The target is a bacterial F420-dependent NADP oxidoreductase: MGAMKTLGILGAGNLGSQVARAAVAAGLSVVIANARGPESLAELVAELGPAARAADPAEAAEAADLVILCTPLNAYPDLPADQLAGKVLVDATNYYPEFFGAIPELDTRSETTSEFLQSRLPRSIVIKGLNNLGAADLTTDGQPAGSADRRALAVAGDDQDAKSQVVSLIDTLGFDVIDAGALSEGWRFERDQPAYGTRRDADQMRTALSQATR

The starting design was a 73-residue minibinder: SDDDSPAAKEMEKRFKKYEKELAELGPEYAKKMRDLYEKYKDDYISPDEYLGLKEIFKKVKKETGKDVSDFLL

The binder's first helix lay against target Glu98, Phe99 and Phe100. Its loop at positions 43 to 46 reached target Asn14, Leu15 and Cys70 to Pro72, while its third helix met target Asn132 to Ala135, Asp192 and Tyr196. All structures and binding outcomes here are computational estimates, and none was measured. Each design was compared with the baseline, the best design up to that point.

With A7V+E10M, predicted binding was weaker. Binder Ala7 and Glu10 had both rested on target Phe100, and the variant could not be placed reliably. Valine may have crowded the ring, but its effect was not separated from the methionine's.

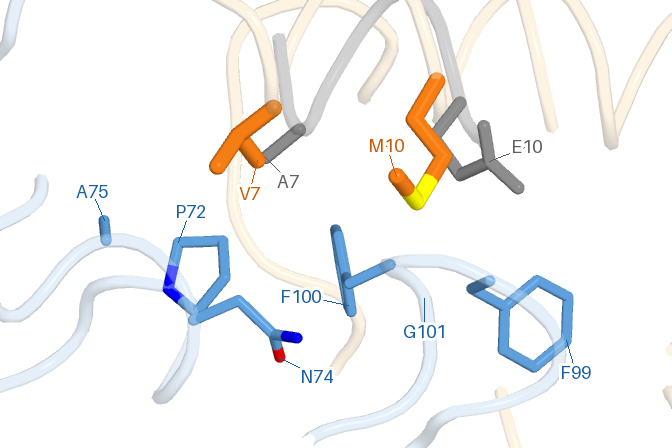
A7V+E10M near target Pro72, Phe100 and Gly101, with old side chains gray, new ones orange and target residues blue. Throughout, dashed lines are the polar contacts of just the one model drawn; the text counts only contacts that most of the models share.

F15I+Y44I was also predicted to diminish binding. Binder Phe15 had touched target Phe99, and binder Tyr44 had lain across target Leu15 and Cys70 to Pro72. No convincing pose remained, perhaps because isoleucine could not cover the surface of one or both rings.

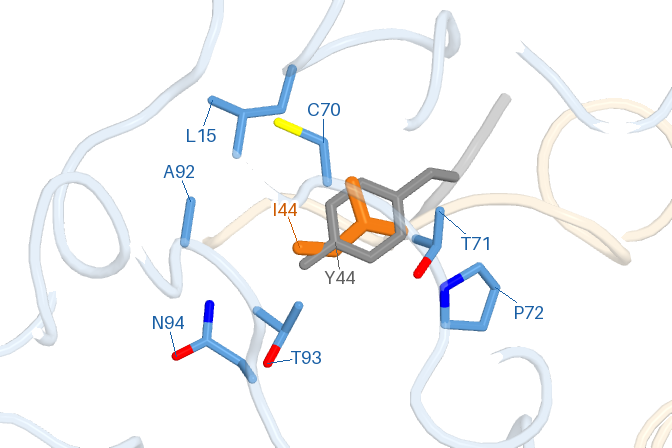
Y44I beside target Leu15, Cys70 and Pro72.

D43S+E49R gave weaker predicted binding. Binder Asp43 had hydrogen-bonded to the backbone of target Asn14, a residue that binder Glu49 only grazed. Carboxylates suit backbone amides, so losing the aspartate may have mattered, though the new pose was too uncertain to tell.

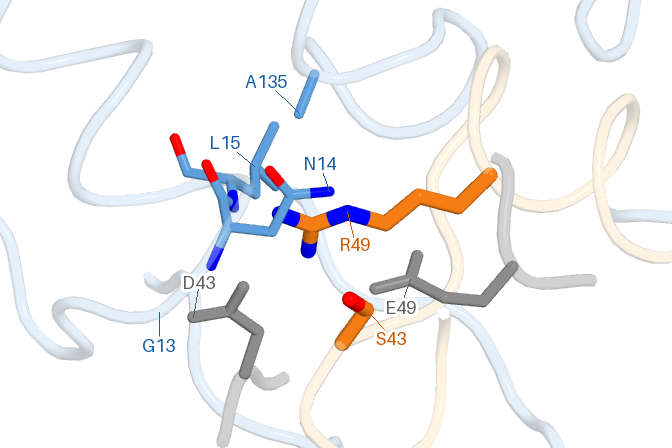
D43S+E49R near target Gly13, Asn14 and Ala135.

Y50N alone was predicted to diminish binding. Binder Tyr50 had sat among target Tyr96, Arg191, Asp192 and Tyr196, hydrogen-bonding to the charged pair. The variant had no dependable pose, and asparagine was probably too short to supply either the packing or those bonds.

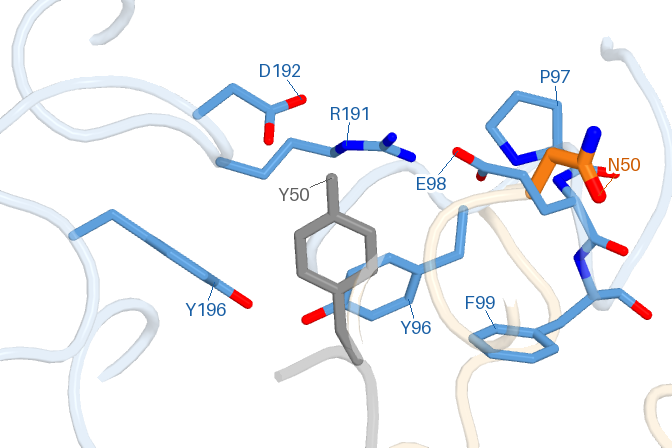
Y50N among target Tyr96, Arg191, Asp192 and Tyr196.

For A7I+D43Y, predicted binding was again weaker. The edits enlarged the alanine facing target Phe100 and replaced the aspartate bonded to target Asn14. Added bulk at either place could explain why the binder no longer docked clearly.

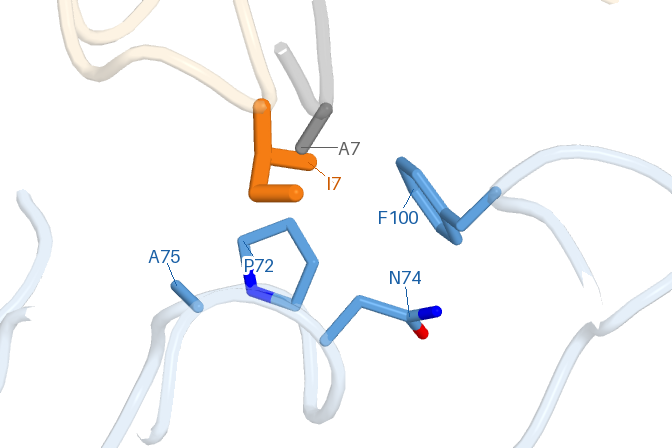
A7I near target Pro72, Ala75 and Phe100.

Y44A+D48Y+L51E left predicted binding about the same. Binder Ala44 lost most of the tyrosine's packing but made a backbone hydrogen bond with target Cys70. Binder Tyr48 traded the aspartate's bond to target Ala135 for bonds to the Gly197 and Thr198 backbone, while binder position 51 went from marginal contact to nothing steady. The first helix also lost contacts, so gains and losses may have cancelled. The edits were not kept.

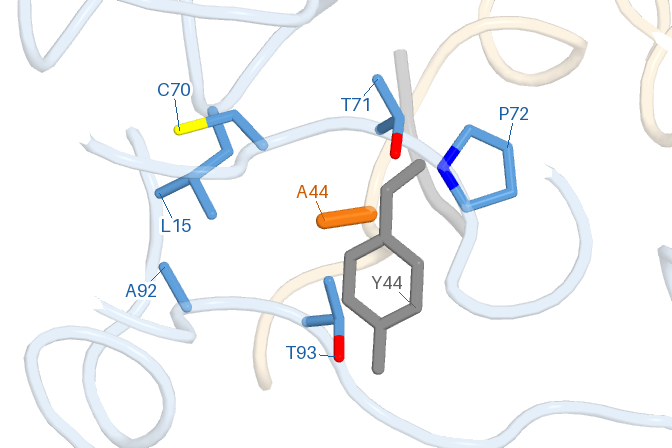
Y44A beside target Leu15, Cys70 and Pro72.

Predicted binding was weaker with R14I+D48H+Y50K. Binder Arg14 and Asp48 had bonded to the target backbone at Pro97 and Ala135, respectively, and no reliable pose survived. Losing binder Tyr50 had already proved costly alone, but any of these edits could have contributed.

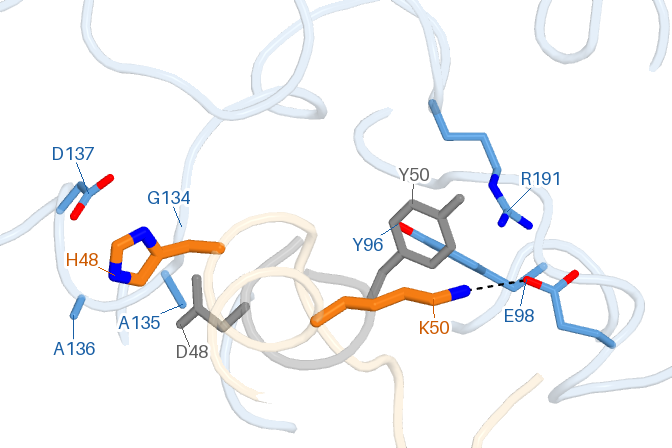
D48H+Y50K near target Tyr96, Ala135 and Arg191.

A7V+D43L was predicted to diminish binding, leaving the starting design as the baseline. Leucine could not reproduce the aspartate's side-chain hydrogen bonding near target Asn14, and valine again added bulk by target Phe100. With the pose uncertain, either explanation remained plausible.

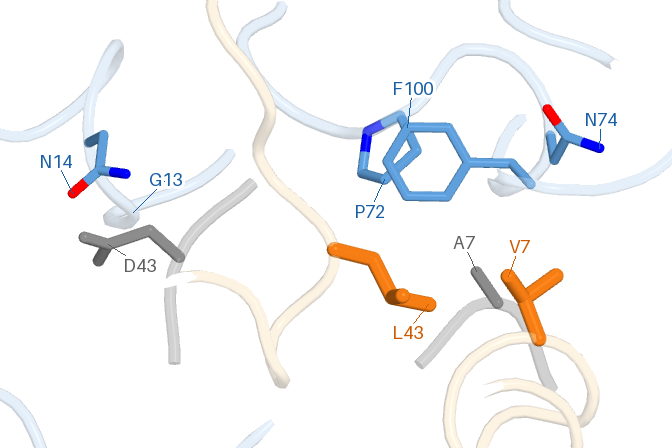
A7V+D43L near target Asn14, Pro72 and Phe100.

I45N+S46N+F71L was predicted to boost binding and became the baseline. Binder Ile45 had leaned on target Tyr96, Phe99 and Phe100, whereas Asn45 hydrogen-bonded to the backbone of target Cys70, Thr71 and Asn94. Binder Tyr44 shifted from target Cys70 to Phe100, and binder Glu49 reached target Phe99. Binder Asn46 lost the serine's bond to target Asn14, and binder position 71 made no lasting contact before or after. The loop seemed to have rearranged, matching an amide to backbone and a ring to a ring, though no single edit could be credited.

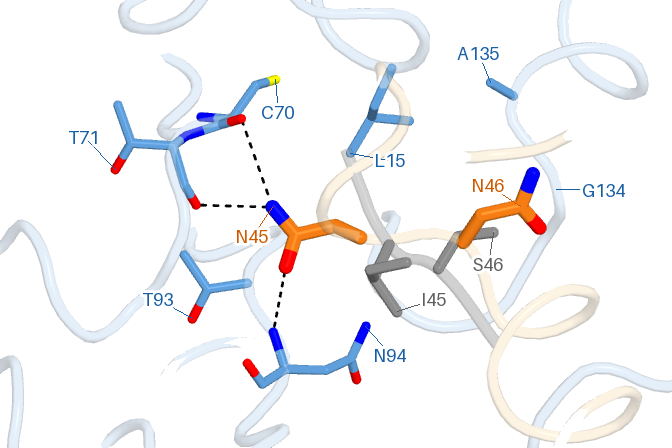
I45N+S46N near target Cys70, Thr71, Asn94 and Gly134.

Adding E12K+F57I made predicted binding stronger, and both edits were carried forward. Neither position touched the target steadily, before or after. Elsewhere, binder Arg14 gained target Gly101, binder Asp43 bonded to the backbone of target Leu15, and binder Leu73 replaced its neighbour Leu72 against target Glu98. The effect was presumably indirect, perhaps through the packing of the binder's own helices.

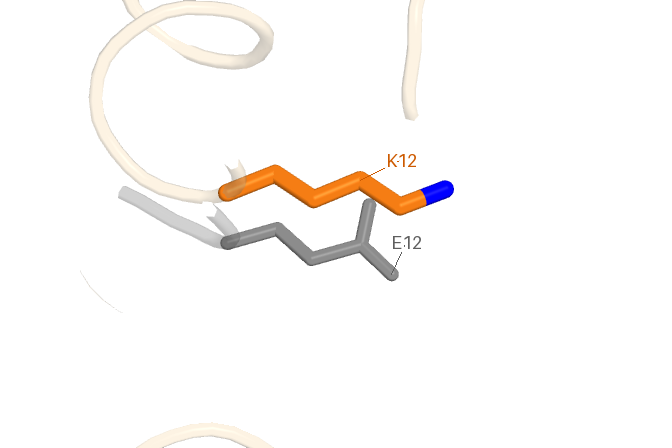
E12K, with no target residue close enough to draw.

With K66V, predicted binding was far weaker. Binder Lys66 lay in a loop with no steady target contact, yet the variant lost any credible pose. The contacts did not explain this result.

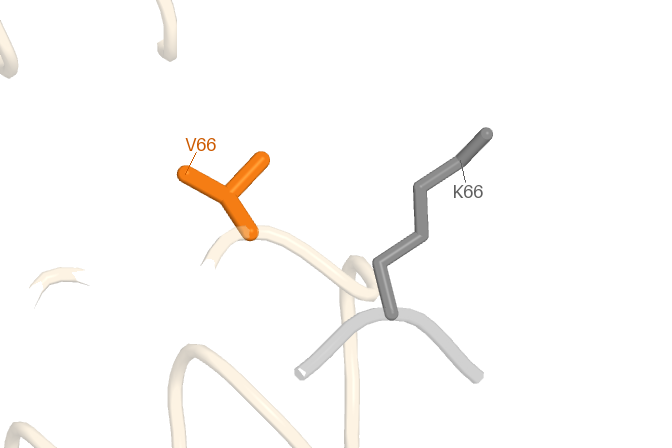
K66V, with no target residue near enough to show.

N46Y was predicted to diminish binding sharply. Binder Asn46 had only brushed target Asn14, Tyr96, Gly134 and Ala135. The variant could not be docked with confidence, suggesting that this gap had room for serine or asparagine but not for a large ring.

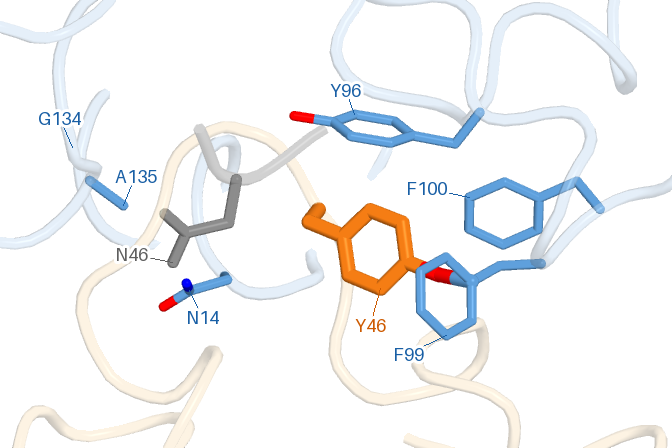
N46Y among target Asn14, Tyr96, Gly134 and Ala135.

M11T+R14Y+N46M likewise gave much weaker predicted binding. Binder Met11 had covered target Phe99 and Phe100, with binder Arg14 alongside on Phe99. Disturbing that cover, lengthening binder residue 46, or both could account for the lack of a settled pose.

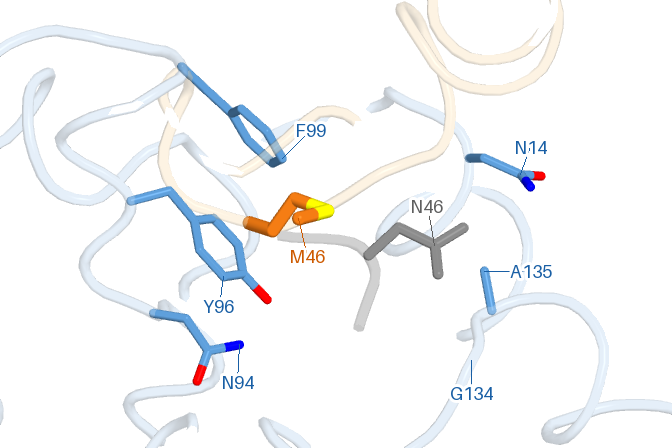
N46M near target Asn14, Tyr96 and Gly134.

E49M was predicted to boost binding greatly and joined the baseline. Both the old glutamate and the new methionine lay against target Phe99, but a flexible, nonpolar thioether probably suited that ring much better than a carboxylate, which is costly to shield from water. Binder Tyr44 also gained target Tyr96 and Phe99, while binder Asp43 moved its hydrogen bonding from target Asn14 and Leu15 to the Ala135 backbone.

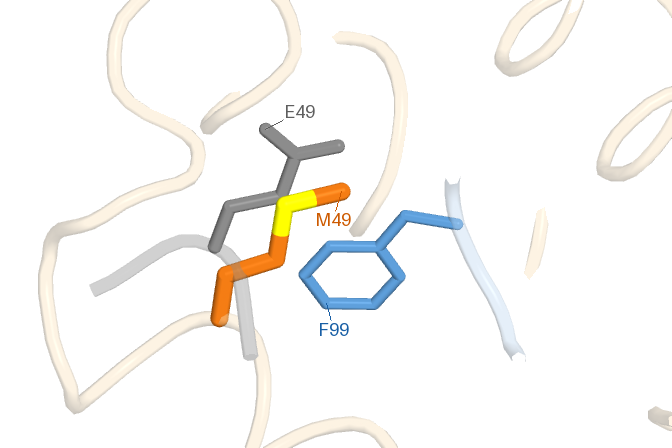
E49M beside target Phe99.

Predicted binding was essentially unchanged by N45D+L73Q, which was not retained. Binder Asp45 stayed against target Leu15 but lacked the bonds that asparagine now made to target Ala92 and Asn94. Binder Gln73 gave up the leucine's contact with target Pro97 and Glu98. These interactions were apparently dispensable or offset, perhaps as binder Asp43 returned to target Asn14.

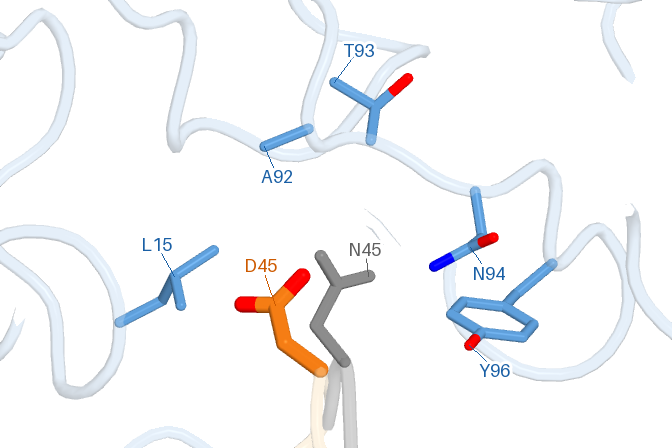
N45D near target Leu15, Ala92 and Asn94.

N45K+L72R made predicted binding far weaker. Binder Asn45 had been tucked against target Leu15, Ala92 and Asn94, whereas binder Leu72 scarcely reached target Glu98. A long, positive lysine may not have fitted where aspartate had, but no trustworthy pose emerged, and the arginine could have shared the blame.

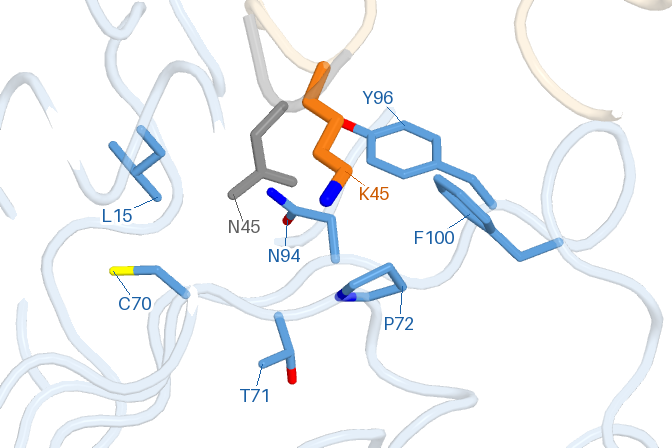
N45K near target Leu15, Cys70 and Asn94.

K31R+Y44F made little difference to predicted binding, and the baseline stood. Binder position 31 remained off the interface. Binder Phe44 kept target Pro72 and Phe100 while losing Tyr96 and Phe99, suggesting that the tyrosine's hydroxyl added little.

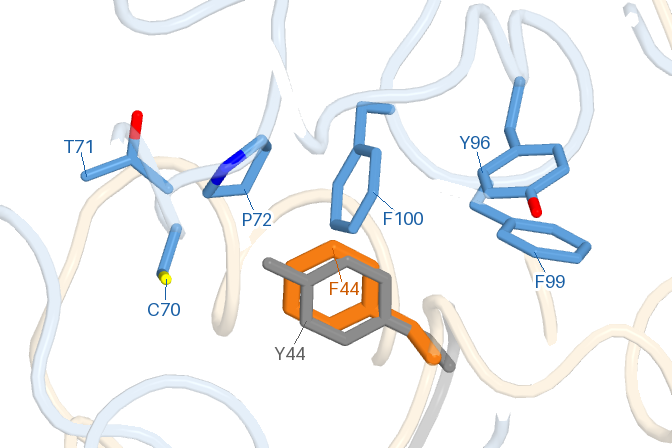
Y44F among target Pro72, Tyr96, Phe99 and Phe100.

Y44M was predicted to diminish binding severely. Of the tyrosine's partners, target Pro72, Tyr96, Phe99 and Phe100, methionine held only Phe100. A flat ring seemed necessary to span this patch. Alanine had been tolerated here earlier, but alongside other edits and before binder residue 44 had moved onto the target's aromatic rings.

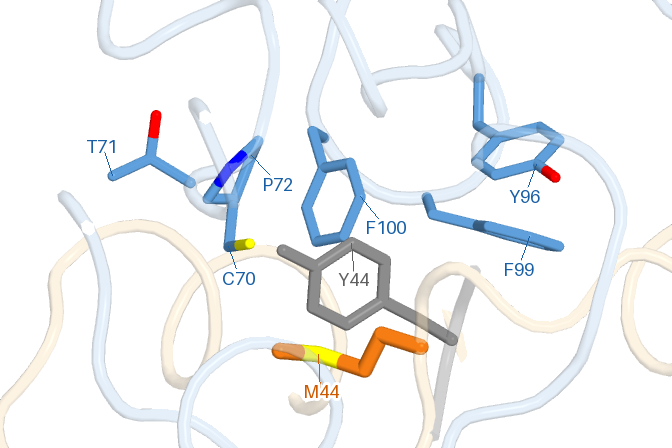
Y44M among target Pro72, Tyr96, Phe99 and Phe100.

The best design carried I45N+S46N+F71L, E12K+F57I and E49M, and its predicted binding was far stronger than the starting design's, with a confidently modelled interface: SDDDSPAAKEMKKRFKKYEKELAELGPEYAKKMRDLYEKYKDDYNNPDMYLGLKEIIKKVKKETGKDVSDLLL

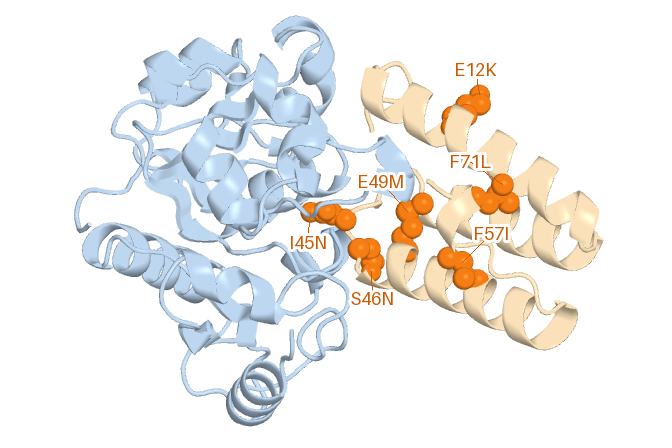
The final complex, with the target pale blue, the binder pale orange and side chains that differ from the start as orange spheres.

The predictions favored, above all, nonpolar cover for target Phe99 and Phe100: methionine at binder position 49 and an aromatic ring at 44, with binder Ala7, Met11, Arg14 and Phe15 lining the same patch. They also favored a short polar residue at binder position 45, facing target Ala92 and Asn94, a small one at 46, and tyrosine at 50 to pack among target Tyr96 and Tyr196 while bonding to Asp192. They disfavored a large ring at binder position 46, methionine at 44, asparagine at 50 and, for unexplained reasons, valine at 66. On the less certain evidence of combined edits, they also argued against enlarging binder Ala7, replacing Asp43 or putting lysine at 45.